Side-chain swaps in a nanobody modelled against glycerophosphoryl diester phosphodiesterase

The target is glycerophosphoryl diester phosphodiesterase from Micrococcales.

Target sequence: MRVPTTPAVIAHRGNSQVAPENTLAAFEAAWRADVDAVEVDVRLAADGEIVAVHDADVGATTDGSGTVGTMTLPELRALDAGSWFSPAFAGQRIPTLGEVLTFLTRRPGIDLLLELKDVWTPDDAARVTTAIRAAGLDDRVVVQSFHPQTVAALRDVAPGLRRGALIEQRHDGLLEICAELGVMTCNPSVELVLDDGALVADLHAAGLQVMVWTADDVDQWEALTALGVDAIITDRPDRLAGWLAARGAR

Starting nanobody, numbered sequentially along the chain: EVQLVESGGGLVQPGGSLRLSCAASGFRILSSDLYWVRQAPGKGLEWVSEIGRSGSIIKYPDSVKGRFTISRDNAKNTLYLQMNSLRPEDTAVYYCAKPRVFSPELEDAYRGQGTLVTVSS

Modelled complex:
């Protein structure tokens, strides 16, 4: 039975408006803002280690250069992931998946929406799902991807773990693909949702949760809330939480 | 760890009143939508009341509207359900519930062990 609710607040790469994205500092800031979940991006390093970073190249969010997939974990851990944002965050490091999961185990009331960037093999996906299970976090993590191949890998190696599909377009056969992949959520871009007024209702009719990214403006929050989306993924989670609270007071 | 502990149930005559309490820990109740749900003997879970994050969005099904009042005390991190004009059909185990972000079903929500309300002559 679905009961209408206000949208959940999901912190895009952590509380990225106030702390450097995809760092433990950004996750801490999100938790202190009482967000419902953090969204985190992970990639494979050259040595098979799994690290929290959005871009394939480290240059935008660190003091270094190079491609994550060609760097080992020690090379990645040597980088400063905070100074690009502010000197106040100097010395922040690219987190490992293990550190992200440990962050969650030590903090109640916050969940994880985890994006696997690019195409992952079943063996590599199993390393993620095994880590989640070993941490006891099955009920607090949803793993998502833009790539049906990666979602299928997750389905095959851990059918009991909740999965999501990310989309930027309503492709032919979307609902059939979502059913085949066994996803619990289909997460469209805010642009797609605002351009396709039937999308949220169609996804809900198929039994899917809808979590929309990346919505940072009040007029977007108003439109998404009116459409009944299940979550808003935002760089400004403090502001969204305050906005949701204030709506009820009027 | 998210925990919810219900109390205040008991035996009451038709037309009577009870006030249920739900002590929450592991999260701040002001930051979450919260529900009261109930389960009558041999029946599934039934939604009874909802209070939104702000405390201003409050909803009831027609079966209890006008008789039940949800409220909260943010300082005590406690949710309440005031039940008036009780009827035998209100007999159930009552739970407070916190939704999970990644599950739309009330059955999957965090809830406590419940508190029994029996309405009988």
């Amino acid at each position: 039975m679905r009961v209408p609710t206000t949208p959940a607040v999901i912190a895009h790469r952590g509380n990225s408006q106030v702390a450097p994205e995809n760092t433990l500092a950004a996750f801490e800031a999100a938790w202190r803002a009482d967000v419902d979940a953090v969204e985190v991006d992970v990639r494979l390093a050259a040595d098979g280690e799994i690290v929290a970073v959005h871009d394939a190249d480290v240059g935008a969010t660190t003091d270094g250069s190079g491609t994550v997939g060609t760097m080992t974990l020690p090379e990645l851990r040597a980088l400063d992931a905070g100074s690009w944002f502010s000197p106040a965050f100097a010395g922040q490091r690219i987190p490992t998946l293990g550190e992200v999961l440990t962050f969650l185990t030590r903090r109640p009331g916050i969940d994880l929406l985890l994006e696997l960037k690019d195409v992952w093999t079943p063996d590599d996906a199993a390393r993620v799902t095994t880590a989640i299970r070993a941490a006891g976090l099955d009920d607090r993590v949803v793993v998502q991807s833009f790539h049906p191949q990666t979602v299928a890998a997750l389905r095959d190696v851990a059918p009991g773990l909740r999965r999501g599909a990310l989309i930027e377009q309503r492709h032919d056969g979307l609902l059939e693909i979502c059913a085949e992949l066994g996803v619990m959520t289909c997460n469209p871009s805010v642009e797609l949702v605002l351009d396709d007024g039937a999308l949220v209702a169609d996804l809900h009719a198929a039994g899917l949760q809808v979590m929309v990214w990346t919505a940072d403006d009040v007029d977007q929050w108003e439109a998404l809330t009116a459409l009944g989306v299940d979550a808003i993924i935002t760089d400004r989670p403090d502001r969204l939480a305050g906005w949701l609270a204030a709506r009820g007071a009027r | 760890e998210v925990q919810l502990v219900e109390s205040g149930g008991g035996l009451v005559q038709p037309g009577g009143s009870l006030r249920l309490s739900c002590a929450a820990s592991g999260f701040r109740i002001l930051s979450s939508d919260l529900y009261w749900v109930r389960q009558a003997p041999g029946k599934g879970l039934e939604w009874v009341s909802e209070i939104g994050r702000s405390g201003s969005i409050i909803k009831y099904p027609d079966s209890v509207k006008g008789r039940f009042t949800i409220s909260r005390d943010n300082a005590k991190n406690t949710l309440y359900l005031q039940m008036n004009s009780l009827r035998p059909e209100d007999t159930a185990v009552y739970y407070c519930a916190k939704p999970r972000v990644f599950s739309p079903e009330l059955e999957d929500a965090y809830r406590g062990q419940g508190t029994l309300v029996t309405v009988s002559s």

Every structure and outcome described here is predicted by computation, and none is measured.

The starting nanobody is the initial baseline. The first design, R53K/R100N/E105D, ranks far lower and yields no reliable model of the complex. In the baseline, R53 in CDR2 hydrogen-bonds to target T6 and the backbone of P7 and forms a salt bridge with target D36, while R100 and E105 in CDR3 only graze the target. Lysine may be unable to serve as many partners as arginine's branched tip, but the three swaps cannot be separated here.

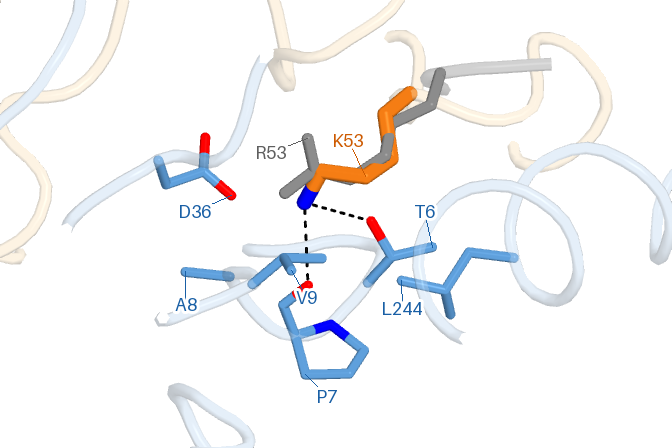
R53K beside target T6, P7 and D36, with the old side chain in gray, the new one in orange and target residues in blue. Dashes in these pictures mark polar contacts in a single prediction; a bond that most other predictions lack is treated as absent in the text.

G52L, in CDR2, underperforms the baseline in silico. The glycine has no stable contact, whereas the leucine rests against target A249. Binder R53 now lies against the like-charged target R250, binder D33 loses a hydrogen bond to target T6, and binder F102 loses contact with target R140. The repulsion and these losses plausibly outweigh the added packing in this background.

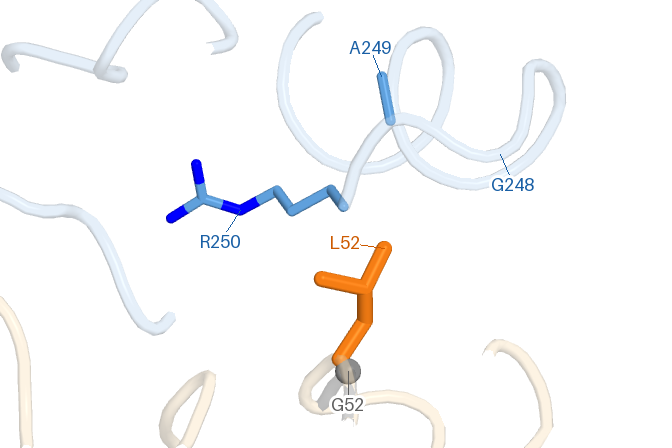
G52L near target G248, A249 and R250, with the old binder laid onto the new pose.

R28K, in CDR1, ranks about level with the baseline. Lysine preserves the salt bridge to target D34 and also packs against that residue, so either positive side chain appears to suit the site. The starting sequence remains the baseline.

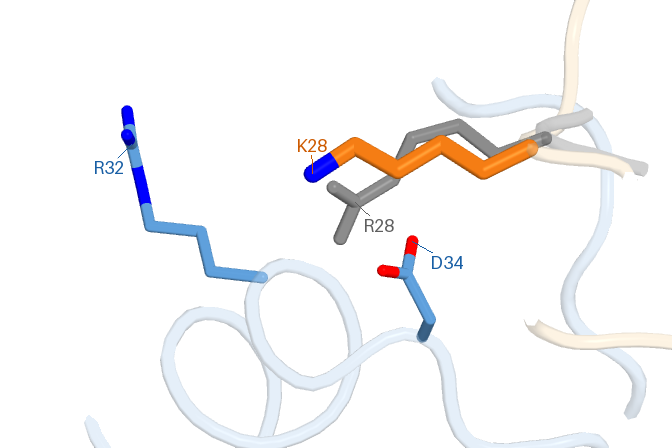
R28K shown with target R32 and D34.

R28K/E50L/S54Y is a better predicted binder and becomes the baseline. In CDR2, S54 only skims target A245 and G248, whereas the tyrosine lies against target A241, L244 and A245. Binder position 50 remains marginal, K28 pairs with target D34, and framework W47 gains contact with target M1. An aromatic ring covering a nonpolar patch is a reasonable explanation, since R28K alone is neutral, but the effect of S54Y is not separated from that of E50L.

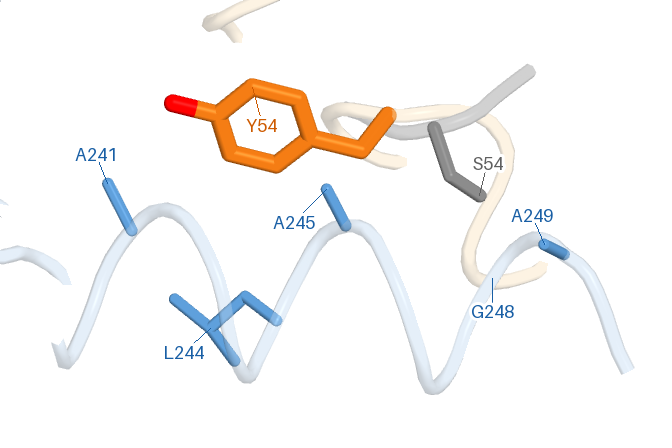
S54Y shown with target A241, L244 and A245.

L50E/Y54S/R100G is far inferior by the score, and the nanobody can no longer be placed with confidence. Two swaps are reversions, one of which removes the tyrosine that covers target L244 and its neighbors. The sequence differs from the R28K design, which does dock, only by R100G. This suggests that R100 matters, although its faint contact with target D139 does not explain why. Glycine may leave CDR3 too flexible.

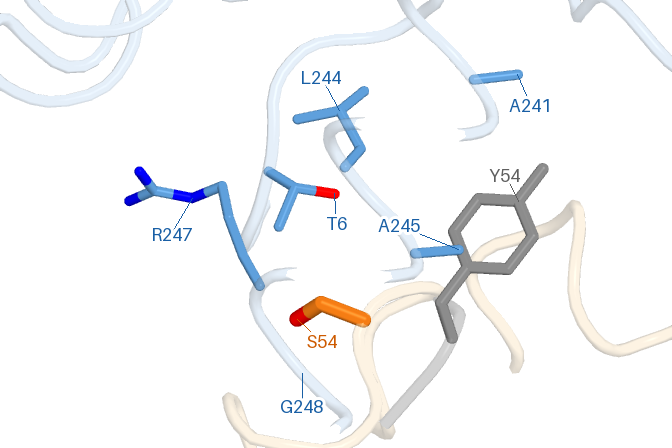
Y54S with target A241, L244, A245 and G248 nearby.

Y35K/L50M/F102L also ranks far below the baseline, without a dependable binding geometry. Before the swaps, Y35 in CDR1 contacts target V3 and hydrogen-bonds to the backbone of P4, which binder L50 just reaches. F102 in CDR3 sits among target D111, L112, L113, R140, V142 and M211. Leucine may fill this largely nonpolar pocket less fully, and lysine puts a charge beside a valine, so either could contribute.

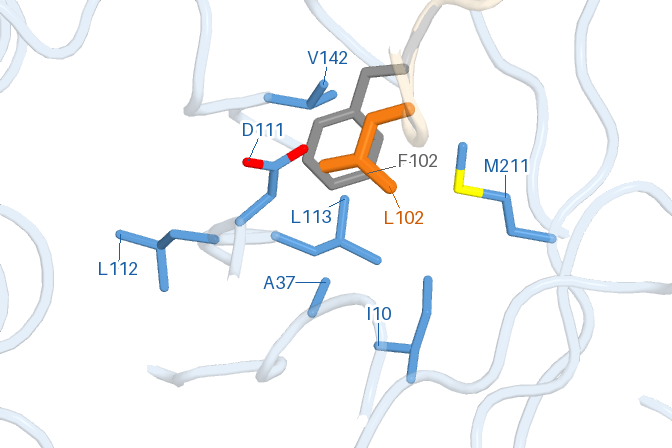
F102L amid target D111, L112, L113, V142 and M211.

R53H/K59F/F102Q is a much poorer predicted binder, and its position on the target is unresolved. Binder K59 has no consistent contact to lose, but the other two residues are closely engaged. Histidine is shorter than arginine and mostly neutral, making it an unlikely salt-bridge partner for target D36, while glutamine offers a polar amide to the pocket around target L113 and V142. The share of each swap is unknown.

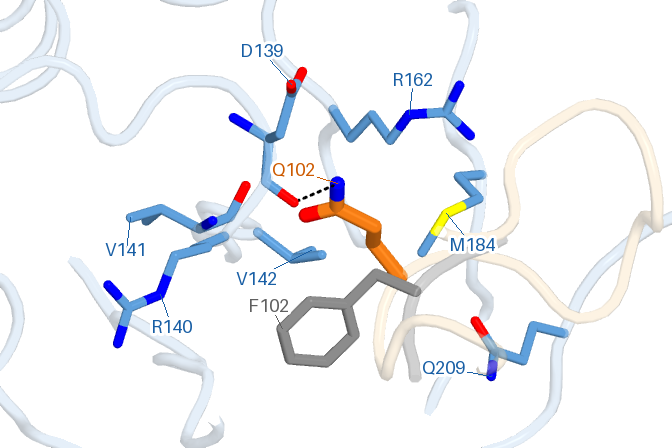
F102Q shown with target R140, V142, R162 and Q209.

The CDR1 swap S31R ranks lower than the baseline. Serine makes only slight contact with target D34, and arginine forms a salt bridge with it. However, binder K28 loses its own salt bridge and packing there, and framework W47 leaves target M1. The two positive side chains appear to compete for one carboxylate, so the new pair merely replaces an existing one.

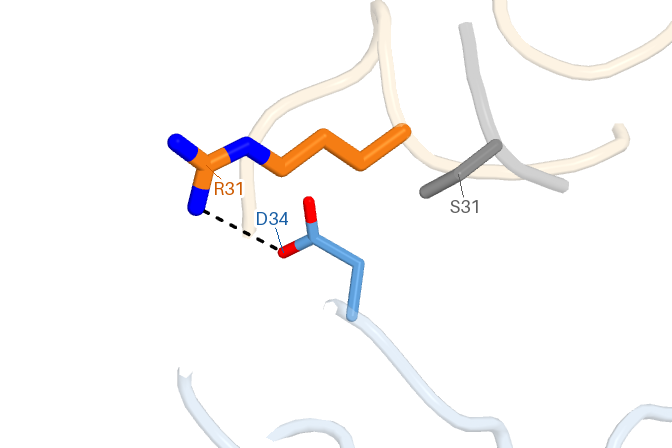
S31R beside target D34.

S56T, in CDR2, is essentially tied with the baseline and is not carried forward. Serine brushes target T6 and G248, while threonine, with its extra methyl group, packs against G248. This small addition seems to make little difference.

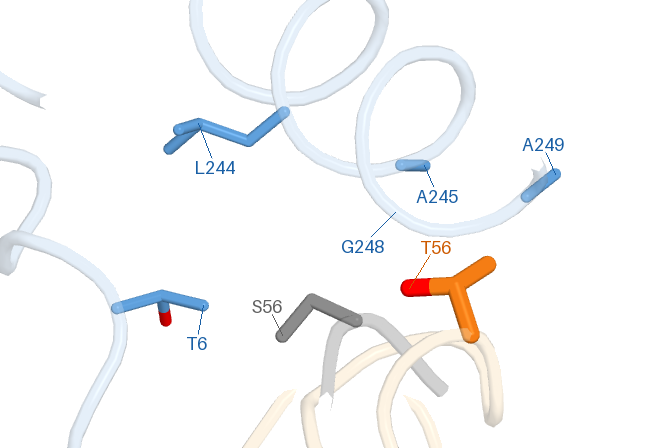
S56T near target T6, G248 and A249.

S31D/G55F/I57M underperforms by a wide margin in silico and gives no trustworthy complex. In the baseline these binder positions lightly touch target D34, G248 and T6, respectively, so lost contacts explain little. Aspartate could repel target D34, and phenylalanine could crowd the interface or strain a CDR2 turn that relies on glycine. Neither possibility is tested alone.

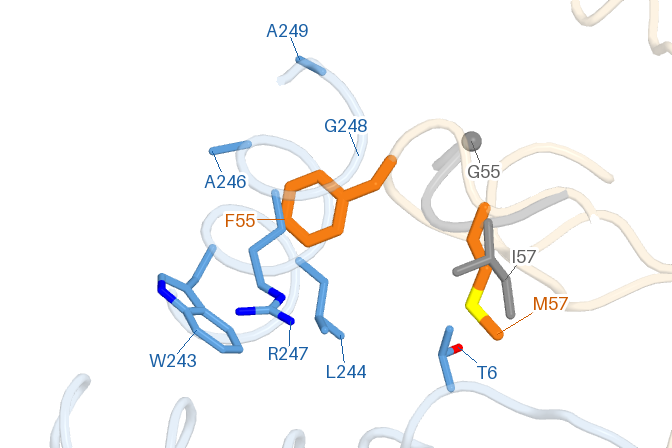
G55F and I57M near target T6, L244, R247 and G248, with the variant laid onto the earlier design's pose.

With the single CDR1 swap D33S, the design ranks far lower. Aspartate hydrogen-bonds to both the backbone and the side chain of target T6, whereas serine hardly reaches it. Binder R53 also loses its packing against that threonine, and new hydrogen bonds from binder S31 and R53 to target D34 do not compensate. The carboxylate probably secures the target's N-terminal segment in a way that a shorter, neutral side chain cannot.

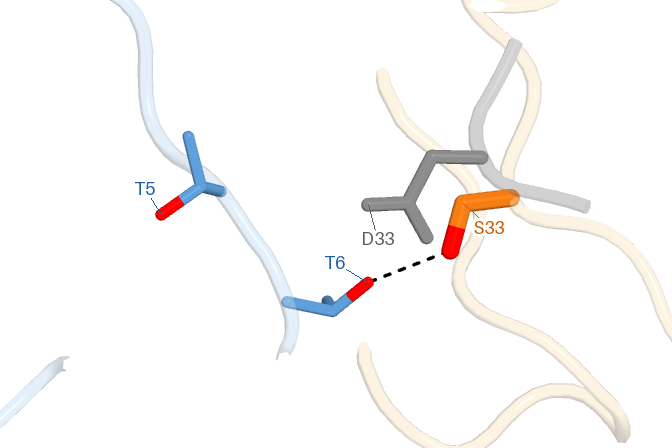
D33S shown with target T5 and T6.

L50E/G52L/Y54G, all in CDR2, outperforms the baseline in silico and replaces it. The tyrosine's packing is gone and E50 makes no lasting contact, but L52 now lies against target T6. Binder S31 gains a hydrogen bond to target D34 and binder I57 settles against target G248, while binder W47 and R53 give up packing on target M1 and T6.

In the earlier G52L design, the leucine meets target A249 instead. The two sequences differ only at binder positions 28 and 54, so one interpretation is that a flexible G54 lets the loop seat L52 differently. No single swap can be given the credit.

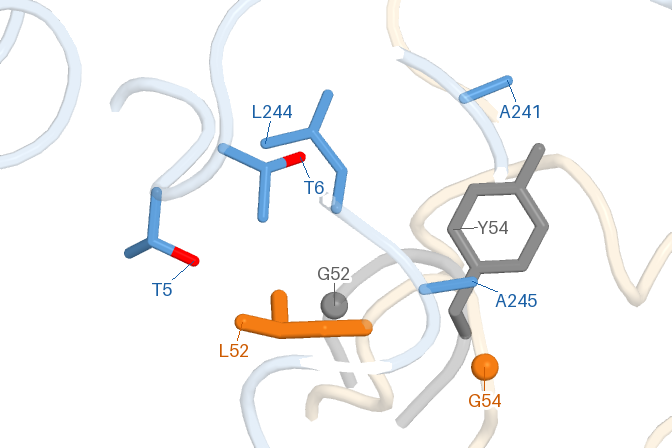
Y54G and G52L with target T5, T6, L244 and A245.

K28R/Y35I/I57Y is a far poorer predicted binder than the new baseline. R28 still touches target D34 but lacks the salt bridge, and Y57 only skims target G248, where isoleucine packs. I35 contacts target V3, which the tyrosine only grazes in this baseline, and gains elsewhere include a salt bridge from binder R100 to target D139. Arginine at binder position 28 is tolerated earlier, which casts suspicion on the other swaps, but the contacts do not account for the size of the drop.

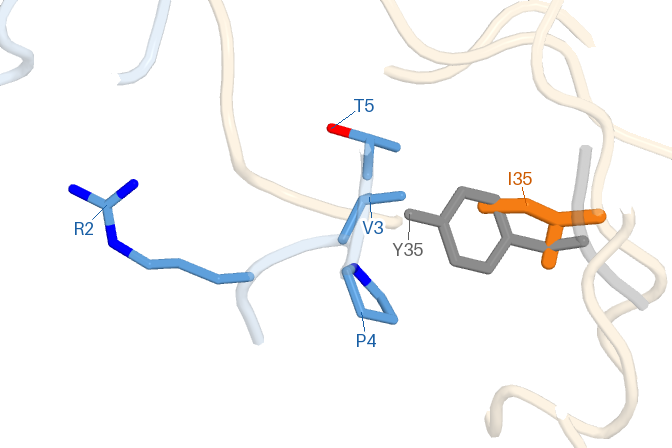
Y35I alongside target R2, V3, P4 and T5.

E105L, in CDR3, is superior by the score and is adopted as the baseline. Glutamate scarcely meets target M1, whereas leucine packs against it, and binder Y35 gains contact with target T5. The gain belongs to this one swap, probably because a nonpolar side chain suits methionine better than a carboxylate does.

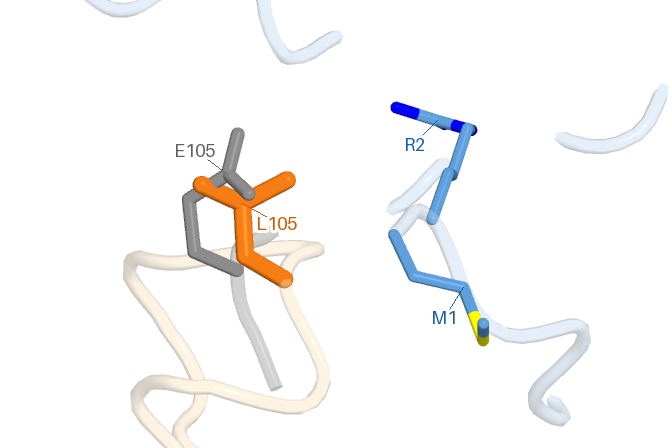
E105L beside target M1 and R2.

K28T/I57S/L105D ranks lower and is not kept. T28 offers target D34 a hydrogen bond in place of a salt bridge, and S57 loses most of the contact with target G248. D105 still packs against target M1 and hydrogen-bonds to its backbone, but binder P99 loses contact with target T5, and binder P104 loses a backbone hydrogen bond to target V3. Several modest losses may add up here.

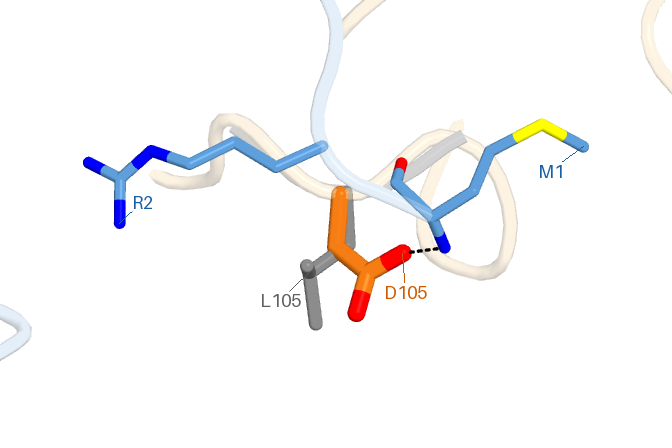
L105D shown with target M1 and R2.

The best design overall is the one obtained with E105L. It differs from the start by R28K/G52L/S54G/E105L, ranks far higher, and has a confidently predicted interface.

Final sequence: EVQLVESGGGLVQPGGSLRLSCAASGFKILSSDLYWVRQAPGKGLEWVSEILRGGSIIKYPDSVKGRFTISRDNAKNTLYLQMNSLRPEDTAVYYCAKPRVFSPLLEDAYRGQGTLVTVSS

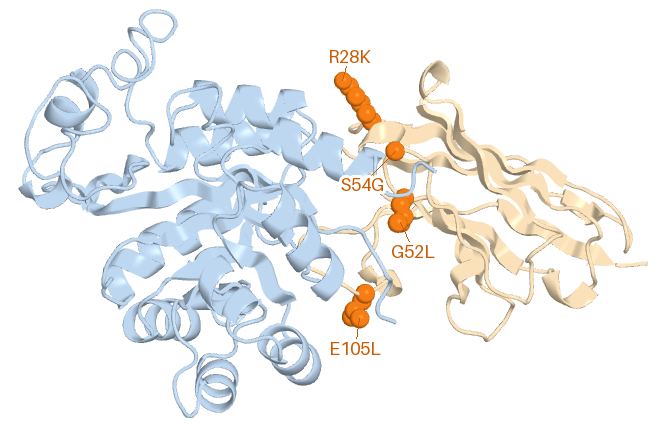
The whole final complex, with the target in pale blue, the binder in pale orange and the side chains that differ from the start as orange spheres.

The predictions favor a binder that holds the target's N-terminal segment while filling the pocket around target L112, L113, V142 and M211. Single swaps give the clearest support to aspartate at binder position 33, hydrogen-bonded to target T6, and leucine at 105, packed against target M1. Contacts and combined swaps point to aromatic F102 for the pocket, Y35 along target V3 to T5, and R53 bridging target T6 and D36. Target D34 is best met by one positive residue at binder position 28, with a small polar serine at 31. In CDR2, the favored arrangement combines nonpolar L52 and I57, against target T6 and G248, with glycine at 54.

The predictions disfavor replacing binder D33 with serine, adding a competing arginine at 31, and introducing L52 into the otherwise unchanged starting loop. They also argue for keeping binder R53, R100 and F102, since every design that replaces one of them loses a reliable pose, although most of that evidence comes from combined swaps.